Q: The target is the addiction module toxin RelE, from the Terrabacteria group.

Target sequence: MIEIEWTEDSKDDYEKLEGSQRVFVDKAIARIKVHGMNAGESLSGNLTGCNKLKNKKMGLRVIFREVEGKVEVIQIIVIGKRRNKLVYKTAAKRIK

Starting nanobody, numbered sequentially like the target: EVQLVESGGGLVQAGGSLRLSCVASGITLKNNILAWYRQPPGNERDWVATIHDGFTDYADSVKGRFTVSRDNAKNTLYLQMNSLEPEDTATYYCWDTLFNIWGQGTLVTVSS

Computed backbone of the complex, before any changes:
Amino acid sequence: MIEIEWTEDSKDDYEKLEGSQRVFVDKAIARIKVHGMNAGESLSGNLTGCNKLKNKKMGLRVIFREVEGKVEVIQIIVIGKRRNKLVYKTAAKRIK
Amino acid sequence: EVQLVESGGGLVQAGGSLRLSCVASGITLKNNILAWYRQPPGNERDWVATIHDGFTDYADSVKGRFTVSRDNAKNTLYLQMNSLEPEDTATYYCWDTLFNIWGQGTLVTVSS
Repeated sequence: MIEIEWTEDSKDDYEKLEGSQRVFVDKAIARIKVHGMNAGESLSGNLTGCNKLKNKKMGLRVIFREVEGKVEVIQIIVIGKRRNKLVYKTAAKRIK
Repeated sequence: EVQLVESGGGLVQAGGSLRLSCVASGITLKNNILAWYRQPPGNERDWVATIHDGFTDYADSVKGRFTVSRDNAKNTLYLQMNSLEPEDTATYYCWDTLFNIWGQGTLVTVSS
């Protein structure tokens, strides 16, 4: 089973979640633990190597990637709103 | 058959402590994302605590008083509840997010 690596930033993102957002994100993380980088959709451009899981109704995204040099460890980069590409801009800042 | 069974509920005076258990059968809890929820009488089910790889998170109303933990050898999730208050009165449920299953619940009643 895939191990999840949390950063201080993505822990902060998670701790801000409310009710149904928490349920979606918990289920999304569970899918990542089972499927790894086969979960969700791959991203491109400055987020090449990252994947996302999304909830269109909530406008919510979970961005994640493999941890370089570690087998079967996936890092949660950001949990956030898609609105105005905010979640993607935040992810790009965090991975540089 | 996959089951979660909560136990350890009961009647306790305000300021007291209880330890809830959630025993799994048919699945292993190791490395799963597990949560405690509670349903006060006549109200909706509220989030209490979640245990992840490498950290735990708590609702503001229980932070500092409740501790979630896991014993992999016993395939059991625990909730240690200290400094109980009457508003902690509820049926407490455990939830395994990977299998999306809930236990039947255990009732906690806190008297003043």

A: All structures and binding changes here are computed predictions, not experimental observations.

Q: Choose one label for valine in place of the binder's Ile33: beneficial, detrimental or neutral.

A: Beneficial, by a large predicted margin. In CDR1, isoleucine rests against Ile29 and Lys33 of a target helix, whereas valine meets Asp26 and Ile29. The binder's Thr50 gains hydrogen bonds to target Tyr14 and Asp26, and its His52 gains one to Asp26. The smaller side chain may let neighbouring CDR2 settle closer. This mutant becomes the running best.

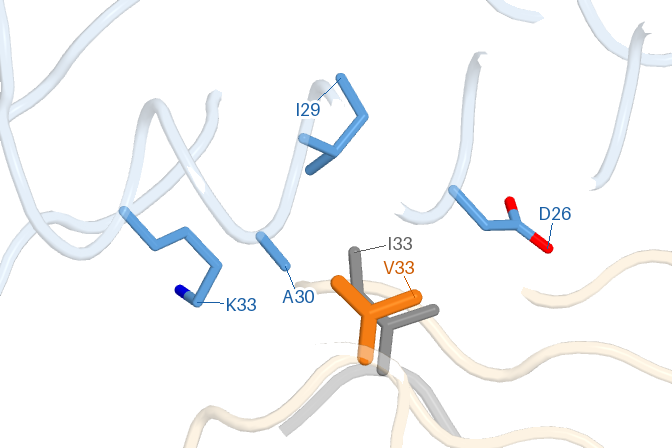
Valine (orange) in place of Ile33 (gray), with target Asp26, Ile29, Ala30 and Lys33 in blue. Each close-up shows one of several predicted models, with close polar atoms joined by dashes; some don't hold up in repeat predictions, and the text doesn't count them.

Q: How is recognition affected by isoleucine in place of Thr50, tyrosine in place of His52, leucine in place of Asp53 and arginine in place of Thr97?

A: Predicted recognition suffers greatly. No reliable bound arrangement emerges, so the new contacts are unknown. Leucine cannot keep Asp53's salt bridge to target Lys33, nor isoleucine Thr50's hydrogen bonds, so lost polar pairings may contribute.

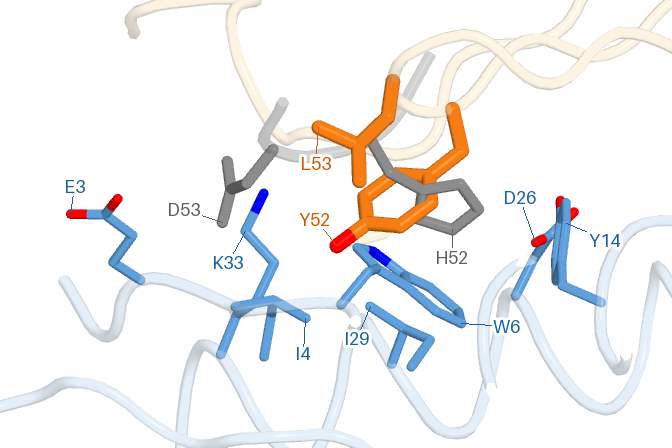
Tyrosine in place of His52 and leucine in place of Asp53, with target Ile4, Tyr14, Asp26 and Lys33.

Q: Would valine in place of His52, with arginine in place of Thr97, help or hurt the interaction?

A: Hurt, severely, in the prediction, and the docking is uncertain. His52 hydrogen-bonds to target Tyr14 and Asp26, while Thr97 in CDR3 lies against Asp26. Arginine could complement that acid but may be too long. Both mutants carrying it fare badly, though neither isolates it.

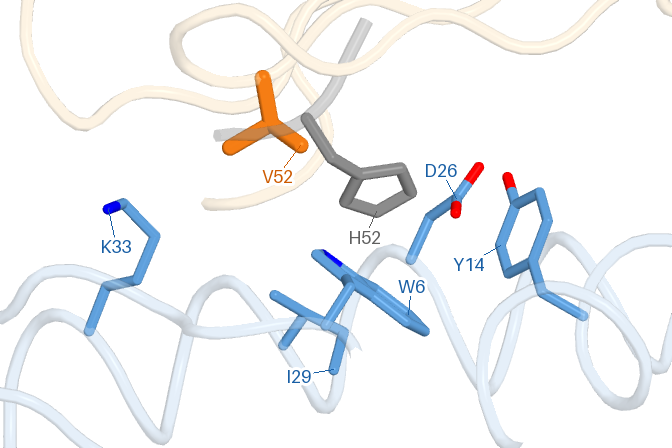
Valine in place of His52, overlaid on the earlier pose, with target Trp6, Tyr14, Asp26 and Ile29.

Q: What is your verdict on aspartate in place of Asn31, glycine in place of both Asp53 and Phe55, and aspartate in place of Leu98?

A: A major predicted hindrance, with no dependable placement. The glycines remove the salt bridge to target Lys33 and the ring lying against target Trp6, Lys11 and Tyr14. Aspartate also puts charge where Leu98 meets the target's nonpolar Ala30 and Val34. Any of these could matter.

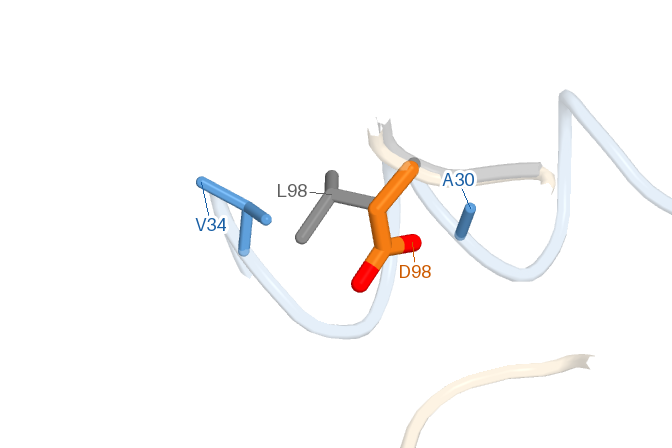
Aspartate in place of Leu98, overlaid on the earlier pose, with target Ala30 and Val34.

Q: Is it bad news to have threonine in place of Asn31, glutamate in place of Thr50, methionine in place of Asp57 and glycine in place of Leu98?

A: Yes, very bad news for predicted binding, and the complex is poorly defined. Methionine removes an acid near target Glu15, but glutamate introduces one near target Asp26, and glycine gives up Leu98's hydrophobic contact. Those costs plausibly dominate.

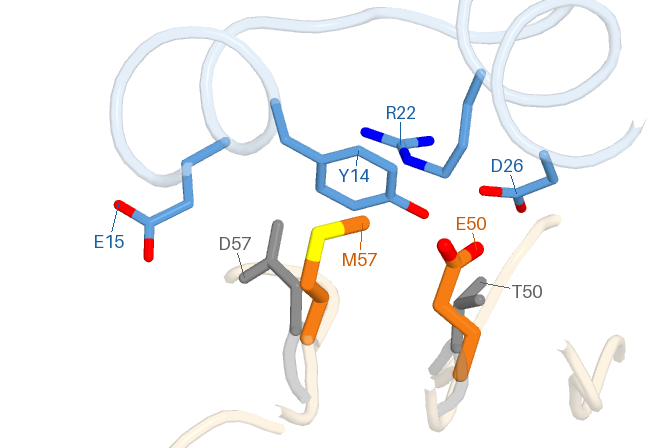
Methionine in place of Asp57 and glutamate in place of Thr50, overlaid on the earlier pose, with target Tyr14, Glu15 and Asp26.

Q: Should a mutant with isoleucine in place of Val33, serine in place of Thr50, leucine in place of Gly54 and asparagine in place of Leu98 bind worse than the running best?

A: Yes, far worse by prediction, with no trustworthy pose. It reverses the valine mutation, adds bulk where Gly54 grazes target Lys11, and offers a polar amide to target Ala30 and Val34. Their effects cannot be separated.

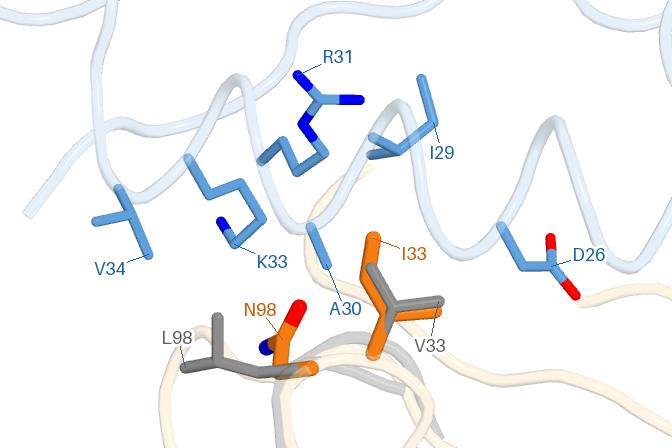
Isoleucine in place of Val33 and asparagine in place of Leu98, overlaid on the earlier pose, with target Ile29, Ala30 and Val34.

Q: Which label fits glycine in place of Asn31, isoleucine in place of His52, valine in place of Thr97 and aspartate in place of Asn100?

A: Beneficial, the prediction says. Gly31 keeps the backbone hydrogen bond to target Lys33, which needs no side chain. Ile52 lies against target Ile4, Tyr14 and Ile29, and Val97 reaches target Lys27 as well as Asp26. Position 100 still only brushes Lys27. The side-chain hydrogen bonds from 50 and 52 disappear, so nonpolar packing may more than compensate. All four mutations enter the running best.

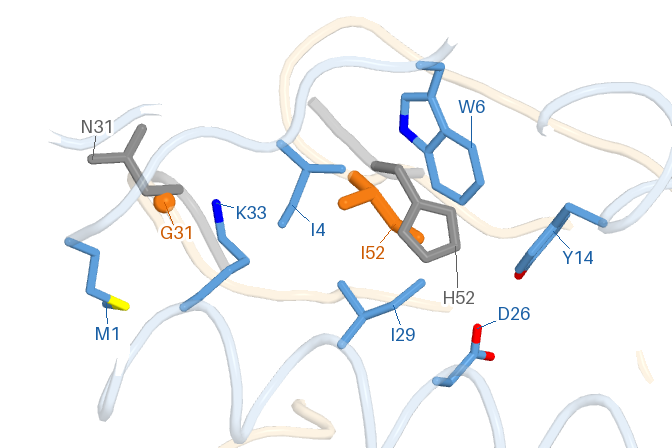
Isoleucine in place of His52 and glycine in place of Asn31, with target Ile4, Tyr14, Ile29 and Lys33.

Q: What happens to recognition with aspartate in place of Gly31, glycine in place of Asn32, isoleucine in place of Thr50 and glutamate in place of Asp53?

A: It suffers heavily in the model. Glu53 keeps the salt bridge to target Lys33, but loses the hydrogen bond to target Ile4's backbone and brings its charge near target Glu3. The binder's Val33 also loses target Asp26 and Ile29. Ile50's new contacts with target Tyr14 and Asp26 apparently cannot compensate.

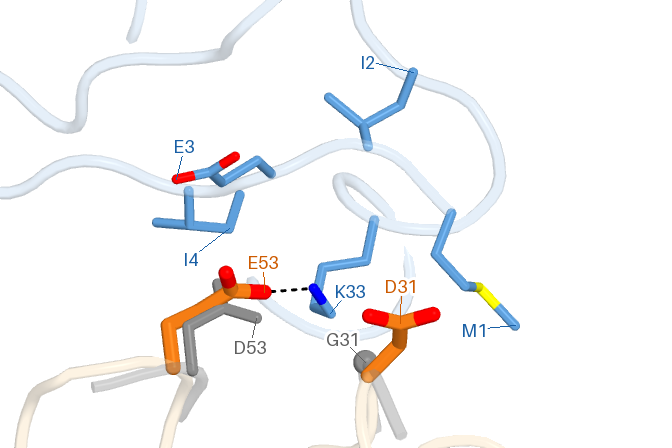
Glutamate in place of Asp53 and aspartate in place of Gly31, with target Met1, Glu3, Ile4 and Lys33.

Q: Would threonine in place of Asp53 help or hurt by itself?

A: Hurt, with a large predicted loss. From CDR2, aspartate both hydrogen-bonds to the backbone of the target's strand at Ile4 and pairs with target Lys33. Threonine does neither, making a backbone hydrogen bond to target Trp6 instead. A short, charged side chain seems to suit this spot.

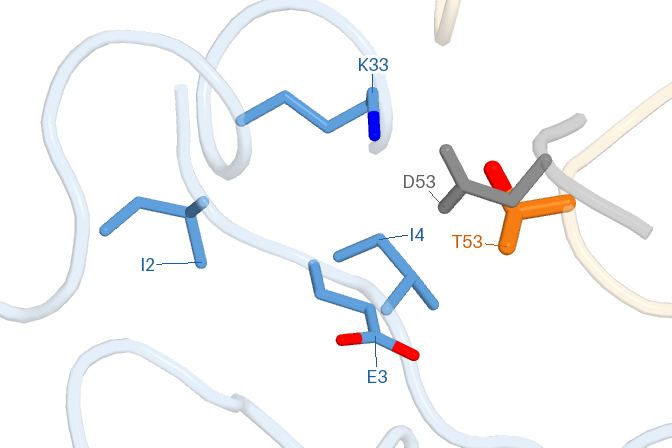
Threonine in place of Asp53, with target Glu3, Ile4 and Lys33.

Q: Is phenylalanine in place of Gly31, with tyrosine in place of Ile52, a help, a hindrance or neither?

A: A serious hindrance by prediction, leaving the binder's position unresolved. Ile52 nestles among target Ile4, Tyr14 and Ile29, where tyrosine may be too large, although the new ring at 31 could also be responsible.

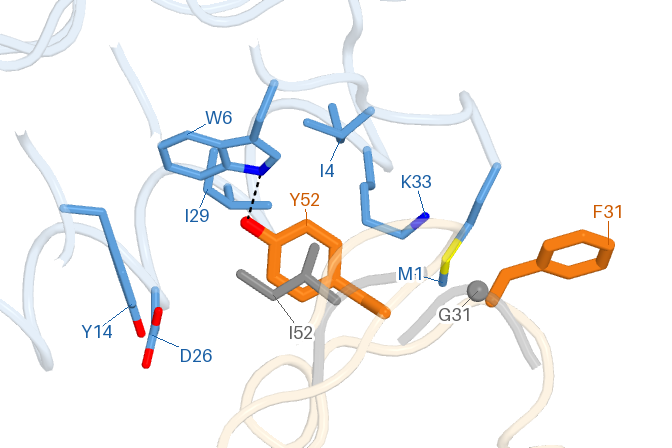
Tyrosine in place of Ile52 and phenylalanine in place of Gly31, with target Ile4, Tyr14, Ile29 and Lys33.

Q: Is tryptophan in place of Ile52, with isoleucine in place of Phe55, bad news?

A: Yes, predicted binding falls sharply, and no convincing complex forms in the model. Tryptophan may crowd position 52, while isoleucine lacks the flat face that Phe55 presents to target Trp6, Lys11 and Tyr14.

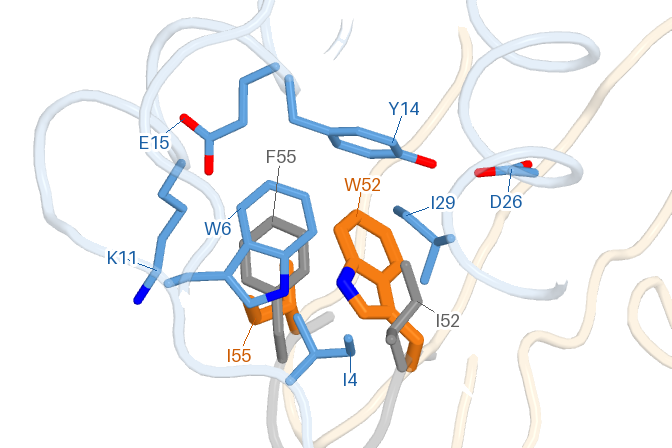
Tryptophan in place of Ile52 and isoleucine in place of Phe55, with target Ile4, Trp6, Lys11 and Tyr14.

Q: Should isoleucine in place of Val33, with tyrosine in place of Leu98, weaken binding?

A: Yes, it is expected to be much weaker. Ile33 trades target Asp26 for Lys33, echoing the starting design. Tyr98 keeps target Ala30 and Val34 but loses Met1. Extra bulk may hold the binder off the helix, though the contacts do not show which mutation costs more.

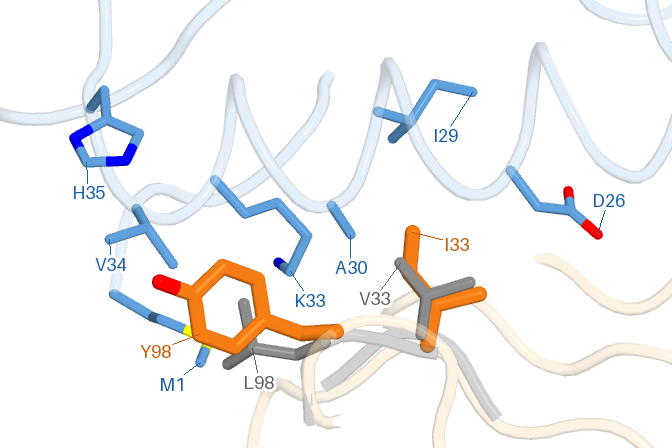
Isoleucine in place of Val33 and tyrosine in place of Leu98, with target Asp26, Ala30, Lys33 and Val34.

Q: Choose a label for threonine in place of Val97.

A: Detrimental, as modelled. Threonine keeps target Asp26 but loses Lys27, and the binder's Leu98 loses target Met1 and Ala30. Valine has a methyl where threonine has a hydroxyl, which probably suits the hydrocarbon stretch of lysine. This single reversal supports a role for Val97 in the earlier gain.

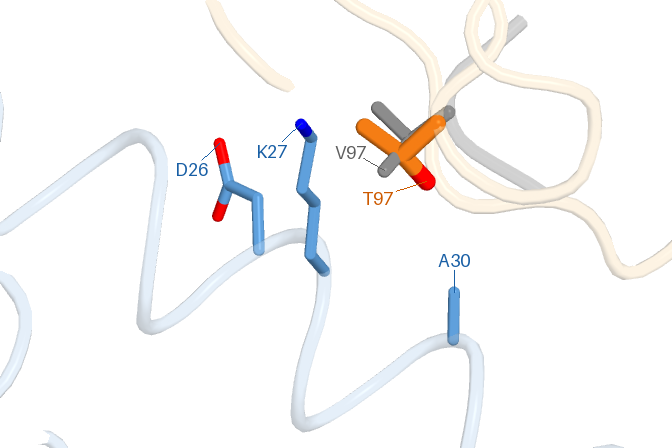
Threonine in place of Val97, with target Asp26, Lys27 and Ala30.

Q: How does arginine in place of Asp57 affect recognition?

A: Predicted recognition looks essentially the same. In CDR2, aspartate forms a salt bridge with target Arg22 but sits near the like-charged Glu15. Arginine pairs with Glu15 instead, as does the binder's Lys63, and contact with target Tyr14 persists. One charge pairing seems to replace another, and the running best stands.

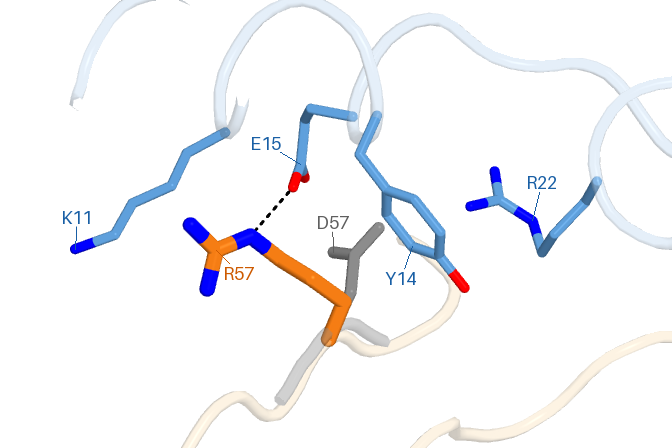
Arginine in place of Asp57, with target Tyr14, Glu15 and Arg22.

Q: Would histidine in place of Thr50 help or hurt?

A: Hurt, and the predicted drop is large. Thr50 only skims target Tyr14, Arg22 and Asp26. Histidine touches and hydrogen-bonds to Tyr14, but the binder's Asp57 loses both Tyr14 and its bridge to Arg22. The ring may disturb its neighbours, though the contacts only partly explain so large a loss.

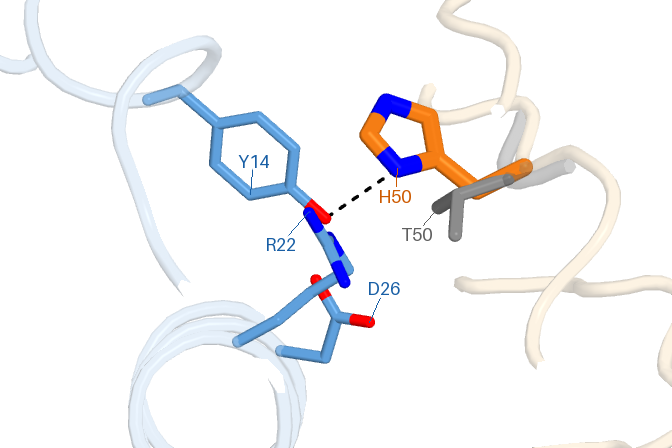
Histidine in place of Thr50, with target Tyr14, Arg22 and Asp26.

Q: What is the verdict on asparagine in place of Gly31, histidine in place of Ile52, alanine in place of Asp57 and tyrosine in place of Phe99?

A: Neither help nor hindrance, in the prediction. Asn31 touches target Met1, and His52 hydrogen-bonds to target Trp6. Ala57 keeps target Tyr14 while shedding both charge interactions, and position 99 has no lasting contact either way. Gains and losses may cancel, and none of these mutations is kept.

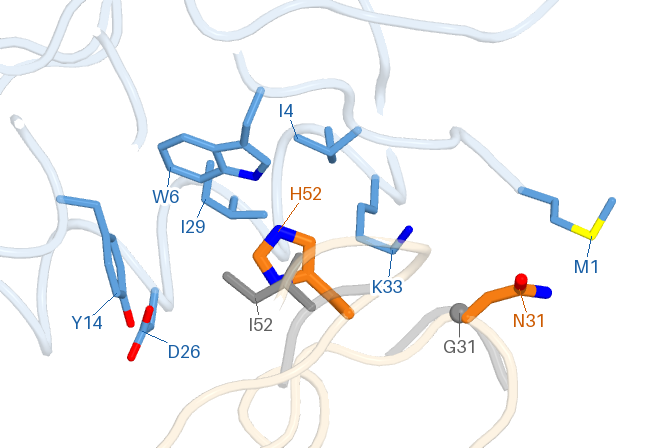
Histidine in place of Ile52 and asparagine in place of Gly31, with target Met1, Ile4, Trp6 and Ile29.

Q: Is it bad news to put glutamate in place of Gly31, leucine in place of Ile52, tyrosine in place of Phe55 and glycine in place of Asp100?

A: Yes, very bad for modelled binding. The binder docks differently: Leu52 moves to target Arg22, Tyr55 moves to target Gly19 and Val23, and Gly100 takes over from position 31 in bonding to target Lys33. Mutations that look conservative thus need not preserve the pose, though the trigger is unclear.

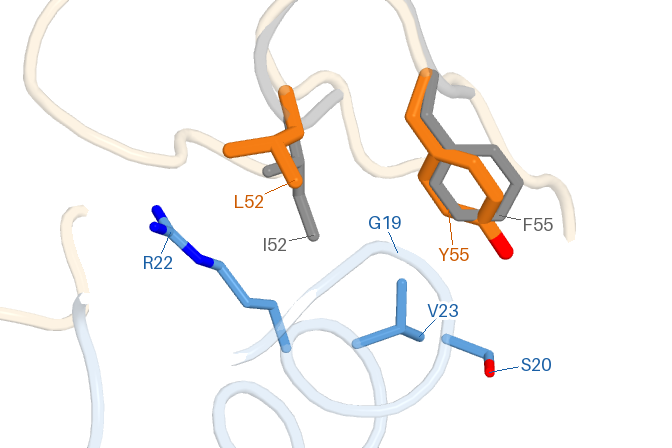
Leucine in place of Ile52 and tyrosine in place of Phe55, with the old binder overlaid on the new pose, beside target Gly19, Arg22 and Val23.

Q: Should methionine in place of Asn32, with alanine in place of Asp57, bind worse than the running best?

A: No, it is predicted to bind better. Asn32 in CDR1 hardly reaches the target, whereas methionine lies against target Met1. Ala57 gives up the bridge to target Arg22 but escapes Glu15's repulsion, and the binder's Thr50 regains its hydrogen bond to target Tyr14. Alanine also appeared in a neutral mutant, so neither mutation can take sole credit. Both join the running best.

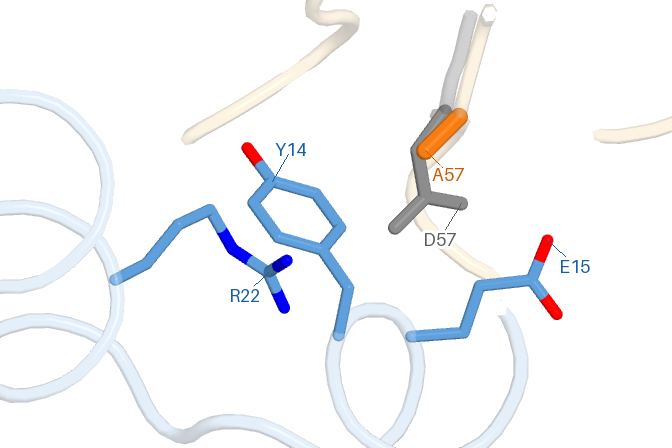
Alanine in place of Asp57, with target Tyr14, Glu15 and Arg22.

Q: Which label fits aspartate in place of Thr50, leucine in place of Phe55, isoleucine in place of Leu98 and glutamate in place of Asp100?

A: Strongly detrimental by prediction, with the binding geometry left uncertain. Aspartate puts an acid near target Asp26, leucine removes the ring beside target Trp6 and Tyr14, and isoleucine reshapes the contact with target Ala30 and Val34. Any could contribute.

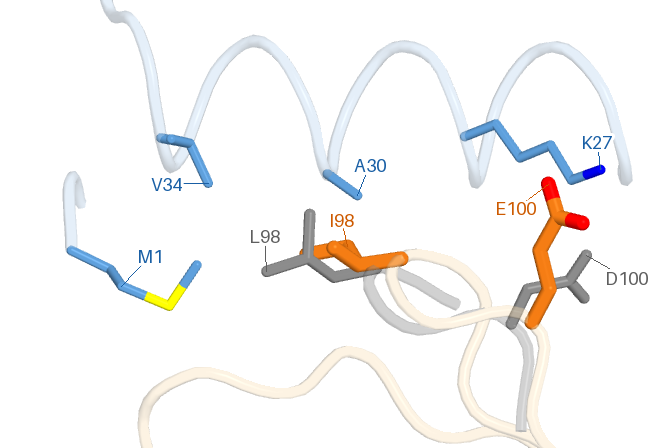
Isoleucine in place of Leu98 and glutamate in place of Asp100, overlaid on the earlier pose, with target Lys27, Ala30 and Val34.

Q: Which design is best overall?

A: The one carrying Gly31, Met32, Val33, Ile52, Ala57, Val97 and Asp100. It is predicted to bind far better than the start, with a confidently modelled interface.

Its sequence: EVQLVESGGGLVQAGGSLRLSCVASGITLKGMVLAWYRQPPGNERDWVATIIDGFTAYADSVKGRFTVSRDNAKNTLYLQMNSLEPEDTATYYCWDVLFDIWGQGTLVTVSS

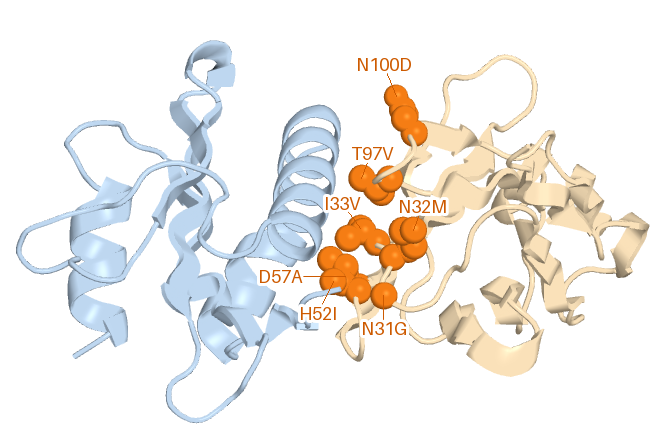
The final complex, with the target pale blue, the binder pale orange and side chains that differ from the start as orange spheres.

Q: What does this target want from a binder?

A: The predictions favor compact nonpolar side chains along the target helix from Asp26 to Val34: valine at binder positions 33 and 97, and leucine at 98. In CDR2 they favor Asp53, linking target Ile4's backbone with Lys33, and a small threonine at 50 beside target Tyr14. Single mutations support the choices at 33, 50, 53 and 97.

Evidence from combined mutations favors a medium-sized residue such as isoleucine at 52, Phe55 against target Trp6, Lys11 and Tyr14, and Met32 against target Met1. Position 31 bonds through its backbone, and 57 needs no particular charge. The binder's Trp47 and Trp95, never varied, rest against the same helix from target Arg22 to Lys27.

The predictions argue against extra bulk at 33 and 50 and against replacing Asp53. More tentatively, they disfavor large aromatic rings at 52, acids at 50, polar residues at 98 and losing the ring at 55.